The target was Cell wall-active antibiotics response 4TMS YvqF, from Mucilaginibacter.

Target sequence: MNNQATFVFTNDDYINTTTIFGGIKKNIISKDFRGGRVSNIFGATELDFTNADIAGVAVLDISQCFGEVKIAVPNDWWIESNTTQFFATVEDNRTNAMNAYDSKKILVLRGTSVFGVVEILSNL

Starting minibinder sequence: NKKKENEELKERLLTGRKAVRSSTDRVAKKLEEEAKGDDDKAKLVKKIIDILYSLLDIFDKIVDRIIANL

The predicted pose of the binder on its target:
């Protein structure tokens, strides 16, 4: 396994990613992504969904303490952010995210972020 | 081999340290912006930011000790 801990070869529809004191990048290629868990403690987690797809609603549970979680998401996915934030921020910096206003592809972000950043991007 | 694995671990730790400091800088800027125009809140935010960077300094020392023992 290389140091990026890339799981691009997994076609699992559910992910569970834990980053502690480091950096991990995961490329999701599931065409029926159903959700997952992300735990990030003093680290950097990068998730690339640009080659993935969802049929409806997927939930991503994020638990973060210090650091950043970056998520590359296709512009036609609607992001619903239901995270609880303590001294933290969640930012959607995708270009043309308004193209997702009538989308049936919904990614729901849940969980808790403390002293950290969650950033949604068009590309990593 | 063990030498290659240690170099990969070092790179991951340094990546994480950089990301943690960068994200903390962004959080600190947001807190300062939210406290503009409120002297009592600005004083509290300054104390919180000092604590955040003190924790980062401890984290940096832990990372340094891990790298030194590779």
């Amino acid at each position: 396994m290389n140091n990026q801990a890339t799981f691009v070869f997994t076609n699992d529809d559910y992910i569970n990613t834990t980053t502690i004191f480091g950096g991990i990048k995961k490329n999701i290629i599931s065409k029926d992504f159903r959700g997952g868990r992300v735990s990030n403690i003093f680290g950097a987690t990068e998730l690339d969904f640009t080659n993935a797809d969802i049929a409806g609603v997927a939930v991503l549970d994020i638990s973060q303490c210090f650091g950043e979680v970056k998520i590359a998401v296709p512009n036609d996915w609607w992001i619903e952010s239901n995270t609880t934030q303590f001294f933290a921020t969640v930012e959607d910096n995708r270009t043309n995210a308004m193209n997702a206003y009538d989308s049936k592809k919904i990614l729901v972000l849940r969980g808790t972020s403390v002293f950290g950043v969650v950033e949604i991007l068009s590309n990593l | 081999n063990k030498k290659k694995e240690n170099e990969e671990l070092k790179e991951r730790l340094l990546t994480g340290r950089k990301a943690v400091r960068s994200s903390t800088d962004r959080v600190a800027k947001k807190l300062e912006e939210e406290a503009k125009g409120d002297d009592d809140k600005a004083k509290l935010v300054k104390k919180i930011i000092d604590i955040l960077y003190s924790l980062l300094d401890i984290f940096d020392k832990i990372v340094d000790r891990i790298i030194a023992n590779l």

All structures and binding outcomes described here were computed, and none was measured.

## Variant 1: G16N and F59L

With G16N and F59L, the binder was predicted to bind far less readily than the starting design, which remained the baseline. Binder G16, in helix 1, had grazed target G22 and G23, while binder F59, in helix 2, had rested against target F21 and F42. The variant could not be placed reliably on the target. Asparagine may have crowded a close approach that glycine allowed, but the effects of the two substitutions could not be separated.

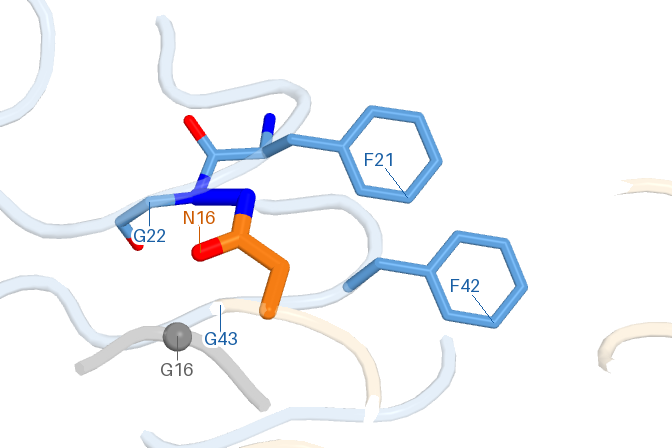
G16N near target F21, G22, F42 and G43, with the old side chain in gray, the new one in orange and target residues in blue. Throughout, dashed lines are the polar contacts of just the one model drawn; the text counts only contacts that most of the models share.

## Variant 2: S23V

Had S23V gone ahead, the baseline would have been the better predicted binder, so it was dropped. Binder S23, in helix 1, had hydrogen-bonded to the backbone of target G67 and sat against target G67 and V117. Valine has no hydroxyl for that bond and adds a branched side chain, which probably suited the spot poorly. No dependable bound structure emerged to confirm this.

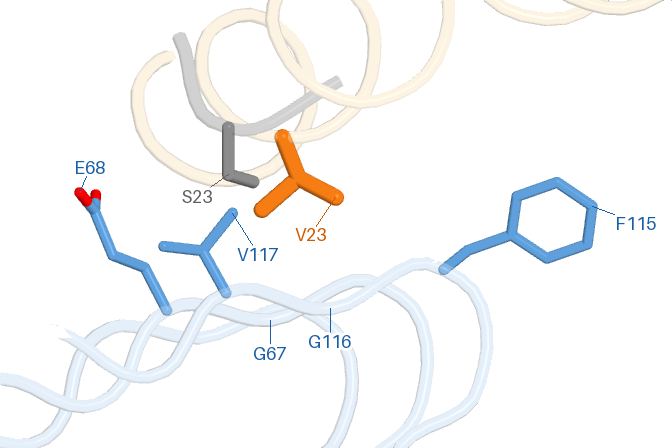
S23V with target G67, E68, G116 and V117.

## Variant 3: R12T

The computed verdict on R12T was reduced binding, and arginine stayed. The backbone of binder R12, in helix 1, had hydrogen-bonded to the backbone of target G23. Threonine lost that bond and leaned against target G22 instead. Side chains influence where the main chain lies, so threonine, which branches close to the backbone, may have disturbed the bonding geometry.

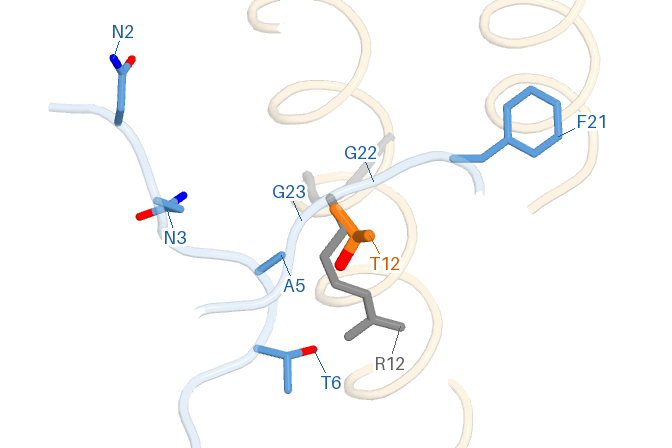
R12T with target N3, F21, G22 and G23.

## Variant 4: T15S and R26N

Carrying T15S and R26N in helix 1, the binder was expected to bind much less readily, and neither was kept. Binder T15 had only brushed target G23, whereas binder R26 had formed salt bridges with target E91 and E119 and lain against target V117. The new complex was too uncertain to interpret. Asparagine lacks arginine's reach and charge, making lost salt bridges a plausible cause, although T15S may have contributed.

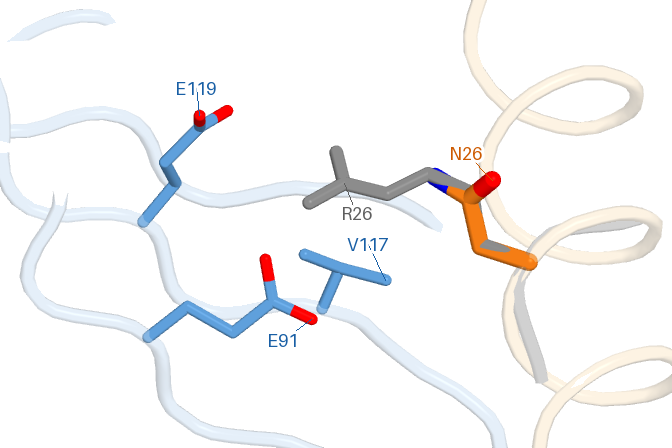
R26N, laid onto the baseline's pose, with target E91, V117 and E119.

## Variant 5: E8D

Adopting E8D would have left predicted binding about level with the baseline, which was retained. Neither glutamate nor the shorter aspartate made lasting contact with the target from this helix 1 position. Binder R12 picked up a contact with target G22, without evident benefit. Keeping the same charge outside the contact surface apparently mattered little.

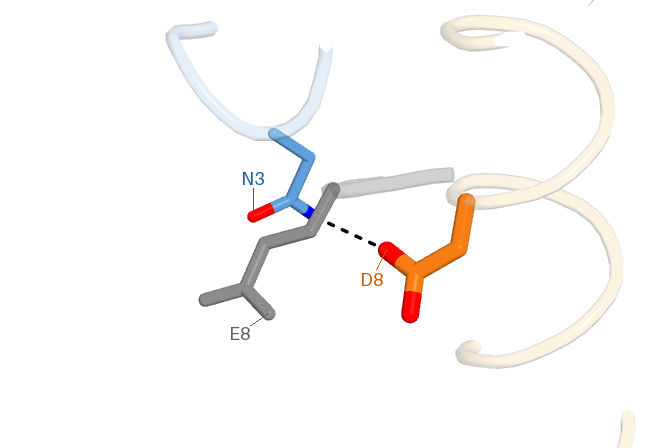
E8D with target N3.

## Variant 6: V27E

For V27E, the predicted verdict was greatly reduced binding, so valine stayed. Binder V27, in helix 1, had nestled against target F87 and G116. An aromatic ring and a glycine offer little to compensate a carboxylate for losing its surrounding water. That cost may explain why the modelling found no convincing arrangement for the glutamate variant.

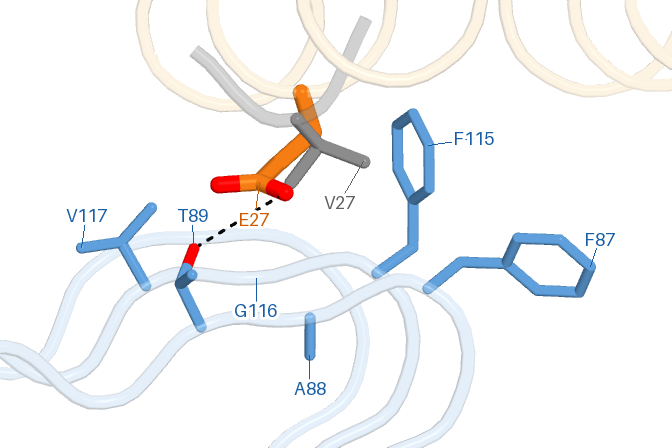
V27E with target F87, A88, F115 and G116.

## Variant 7: V27W and F59V

With V27W and F59V, the binder was modelled as binding far less readily, and both were discarded. Its position on the target was unresolved. Tryptophan may have been too large for the space beside target F87 and G116, while valine at binder position 59 may have been too short to reach target F21 and F42. Both substitutions were hydrophobic, suggesting that shape mattered at one or both sites.

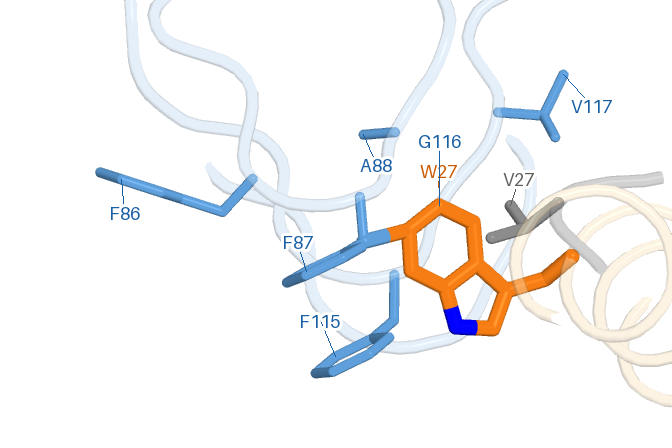
V27W with target F86, F87, F115 and G116.

## Variant 8: K30F

Accepting K30F would have given a weaker predicted binder, so the baseline stood. Binder K30, in helix 1, had lain against target T89. Lysine can pack with its flexible carbon chain while leaving its charge in water, and a rigid ring may have fitted less well beside this small polar residue. The variant yielded no trustworthy structure for checking that idea.

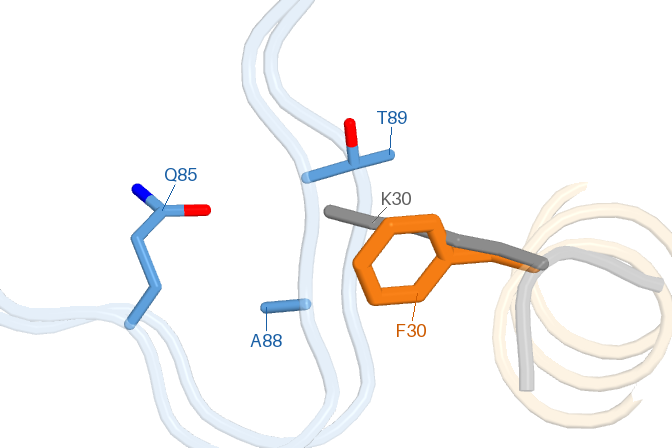
K30F with target Q85, A88 and T89.

## Variant 9: D38N and I49S

The verdict on D38N with I49S was improved predicted binding, and this variant became the baseline. Binder position 38, in a loop, had no stable target contact before or after. In helix 2, binder I49 had also lacked one, and S49 only skimmed target F87. Elsewhere, binder R12 gained contact with target G22, and binder V27 with target A88. The helices may have settled differently, but the direct contacts did not explain the gain, and neither substitution could be credited alone.

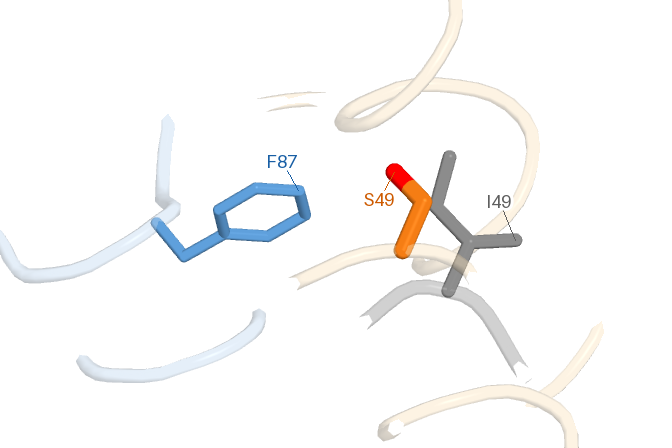
I49S with target F87.

## Variant 10: S22R and S23V

Given S22R and S23V in helix 1, the binder was predicted to bind far less readily than the new baseline, and the pair was rejected. Binder R22 formed a salt bridge with target E68, which serine had hardly reached. Binder V23 pressed against target G67, E68 and G116 but lacked the hydrogen bond to the G67 backbone. The binder also shifted, and its V27 lost contact with target A88. As S23V had already fared poorly alone, losing serine plausibly contributed again.

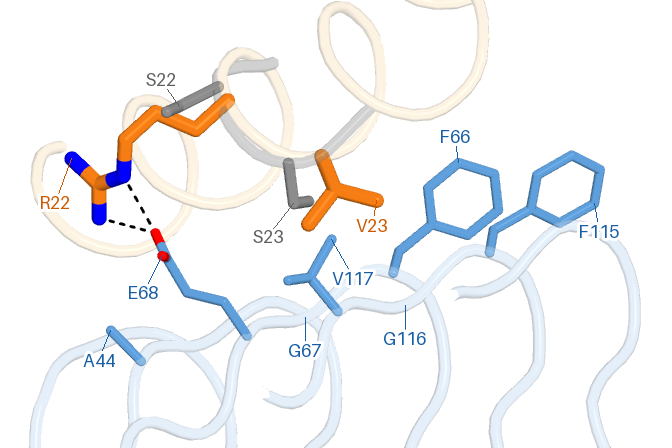
S22R and S23V with target G67, E68 and G116.

## Variant 11: T15E

Had T15E been taken up, the baseline would have outperformed it in computed binding, so threonine remained. Binder T15 by now rested on target G22, whereas glutamate found no steady partner. Binder R12 lost both its packing and its backbone hydrogen bond with target G22, and binder V27 lost target A88. A contact gained between binder L55 and target F66 apparently did not compensate. The long, charged side chain may have unsettled the fit against the target's glycines.

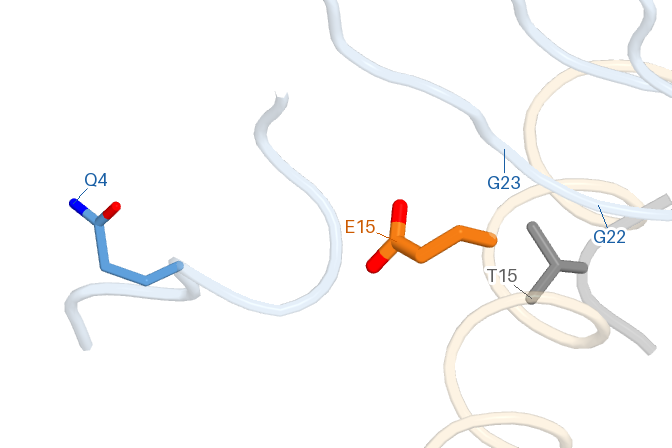
T15E with target Q4, G22 and G23.

## Variant 12: L31K

The modelled verdict on L31K was improved binding, and it joined the baseline. Binder L31, in helix 1, had packed against target F87. Lysine preserved that contact and added a hydrogen bond to the backbone of target A88. Its carbon chain probably stood in for leucine against the ring, while its amino group reached a polar partner that leucine could not use.

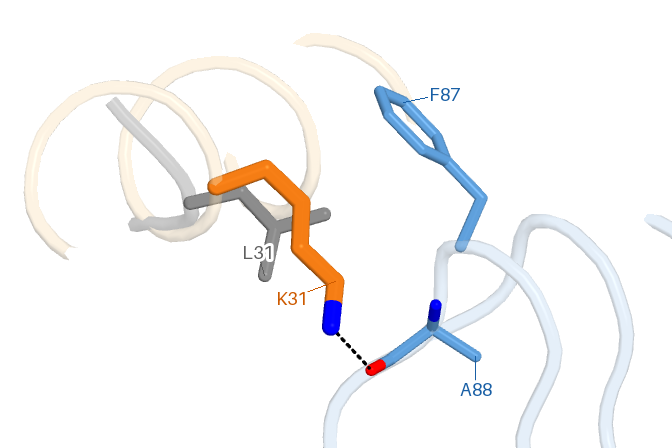
L31K with target F87 and A88.

## Variant 13: V45K and I48R

With V45K and I48R in helix 2, the binder was expected to bind much less readily, and neither was carried forward. Both original residues had touched target F87. Binder R48 still did, but K45 did not. Binder K31 also lost target F87, binder V27 lost target G116, and binder L52 lost target F66. Contacts appeared between binder S23 and target G116, and between binder L55 and target F115. Together, the added charges seemed to disrupt the hydrophobic cluster around target F87.

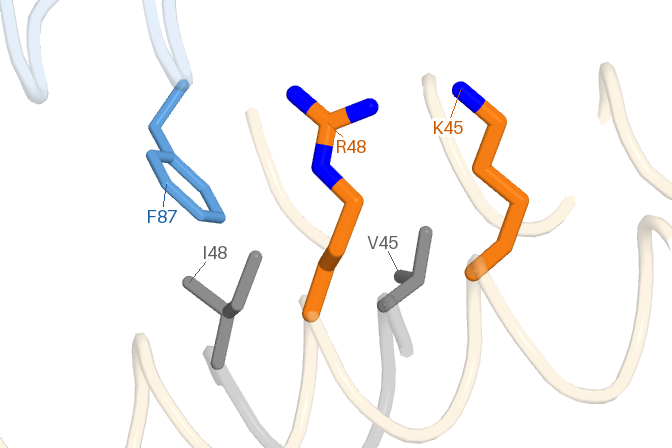
V45K and I48R with target F87.

## Variant 14: S23R and A28T

Going ahead with S23R and A28T in helix 1 would have lowered predicted binding sharply, so the baseline held. Binder R23 exchanged serine's hydrogen bond to target G67 for bonds to the backbones of target F42 and F66. Binder R23 and R26 both formed salt bridges with target E68, and binder T28 met target F87 more fully than alanine had. However, binder A19 lost target A44 and E68, and binder V27 lost target A88. The extra bulk may have spoiled a close fit despite the new polar bonds.

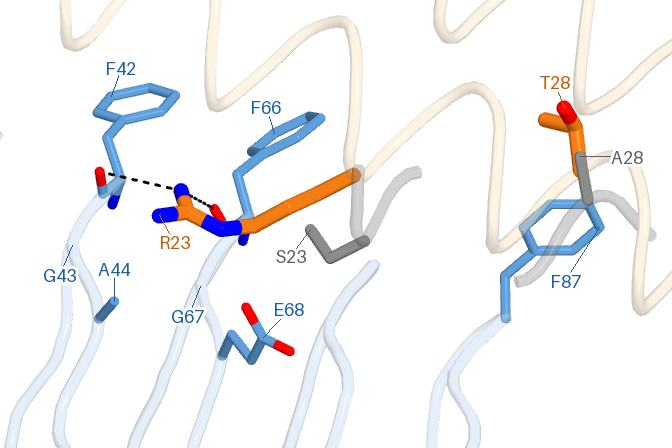
S23R and A28T with target F42, F66, G67, E68 and F87.

## Variant 15: V20A

The computed verdict on V20A was essentially unchanged binding, and the baseline kept valine. Alanine at this helix 1 position still reached target F42 and F66, although binder A19 lost contact with target E68 and binder F59 with target F21. A smaller nonpolar side chain seemed sufficient here but offered no advantage.

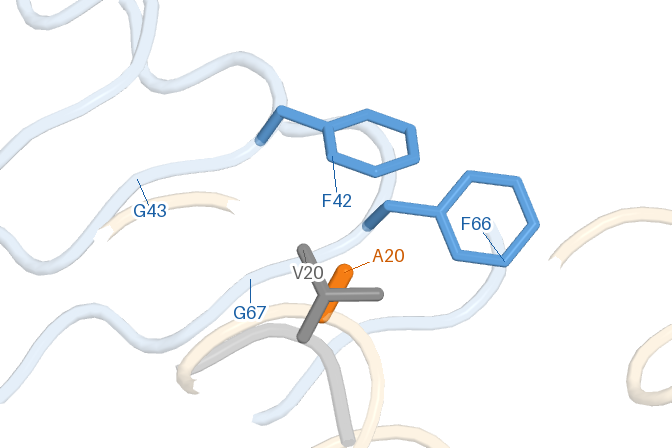
V20A with target F42, G43, F66 and G67.

## Variant 16: A19V and F59L

Bearing A19V and F59L, the binder was predicted to bind more readily, and both entered the baseline. In helix 1, binder V19 kept alanine's contacts with target G43, A44 and E68 and extended to target G67. Binder L59 retained target F21 and F42, while binder S23 lost target V117. Valine may have filled spare room over the small target residues, though its effect was not isolated. F59L had also appeared in the first variant, suggesting that the earlier loss depended on G16N or on the surrounding sequence.

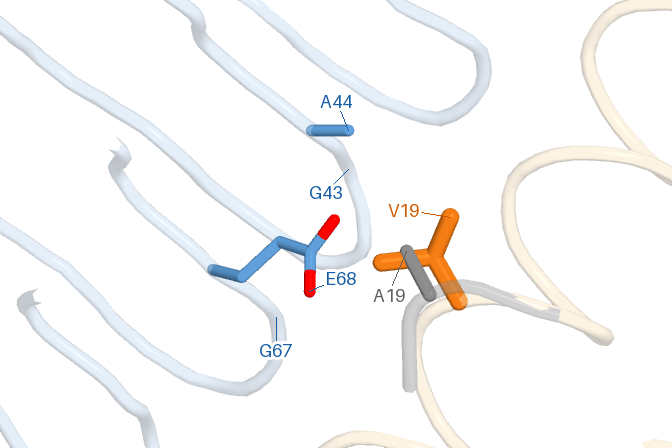
A19V with target G43, A44, G67 and E68.

## Variant 17: R12H and L56F

Had R12H and L56F gone ahead, the baseline would have been by far the better predicted binder, so both were set aside. Binder R12 had hydrogen-bonded to the backbones of target I20 and G22, and binder L56, in helix 2, had sat against target F66. No reliable complex was obtained. Histidine may have lacked the necessary reach, phenylalanine may have crowded the target's ring, or both.

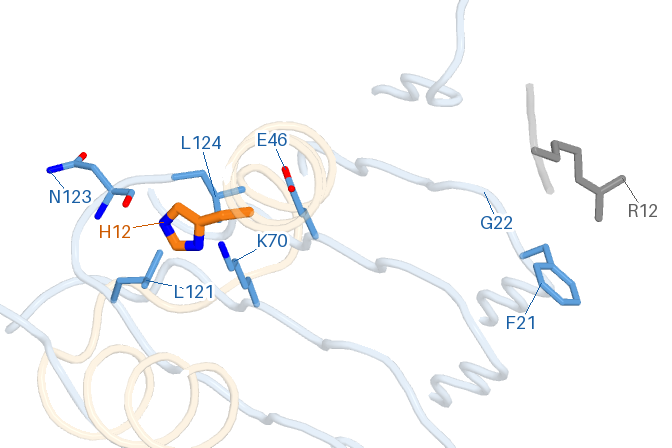
R12H, laid onto the baseline's pose, with target residues including F21, G22 and E46.

## What the predictions favored

The best design was variant 16, which carried A19V, L31K, D38N, I49S and F59L. It had a confidently modelled interface and was predicted to bind far better than the starting design.

Final sequence: NKKKENEELKERLLTGRKVVRSSTDRVAKKKEEEAKGNDDKAKLVKKISDILYSLLDILDKIVDRIIANL

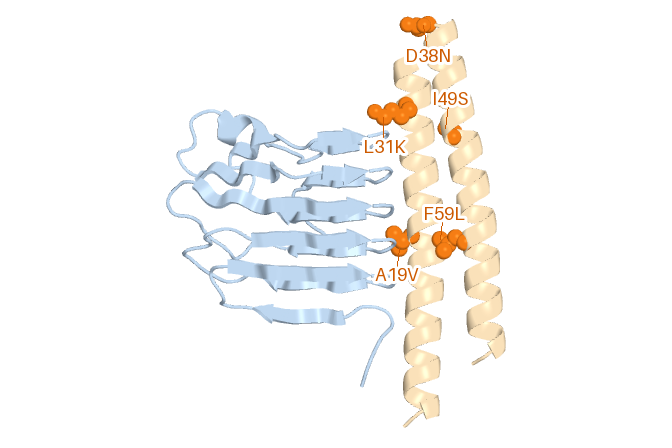
The final complex, with the target in pale blue, the binder in pale orange and side chains that differ from the start as orange spheres.

The predictions favored a binder that covered the target's phenylalanines with aliphatic side chains. Binder L13 and L59 met target F21, binder V20 and L59 met target F42, and binder V20, L52 and L56 met target F66. Binder V27, V45, I48 and L52 gathered around target F87. Over the target's glycine-rich stretches, the best design used compact residues: T15, G16, V19 and S23.

The favored polar contacts fitted alongside this packing. Binder R12, S23 and K31 hydrogen-bonded to the target backbone, and binder R26 supplied a long, positive side chain for target E91 and E119.

The predictions argued against glutamate at binder positions 15 and 27, phenylalanine at 30, and the tested replacements of R12 and S23. With less certainty, because the substitutions came in pairs, they also discouraged enlarging binder G16, shortening R26, placing aromatic rings at 27 or 56, and adding positive charge at 45 and 48. New polar bonds were favored where the surrounding fit survived, and disfavored where they came with lost packing.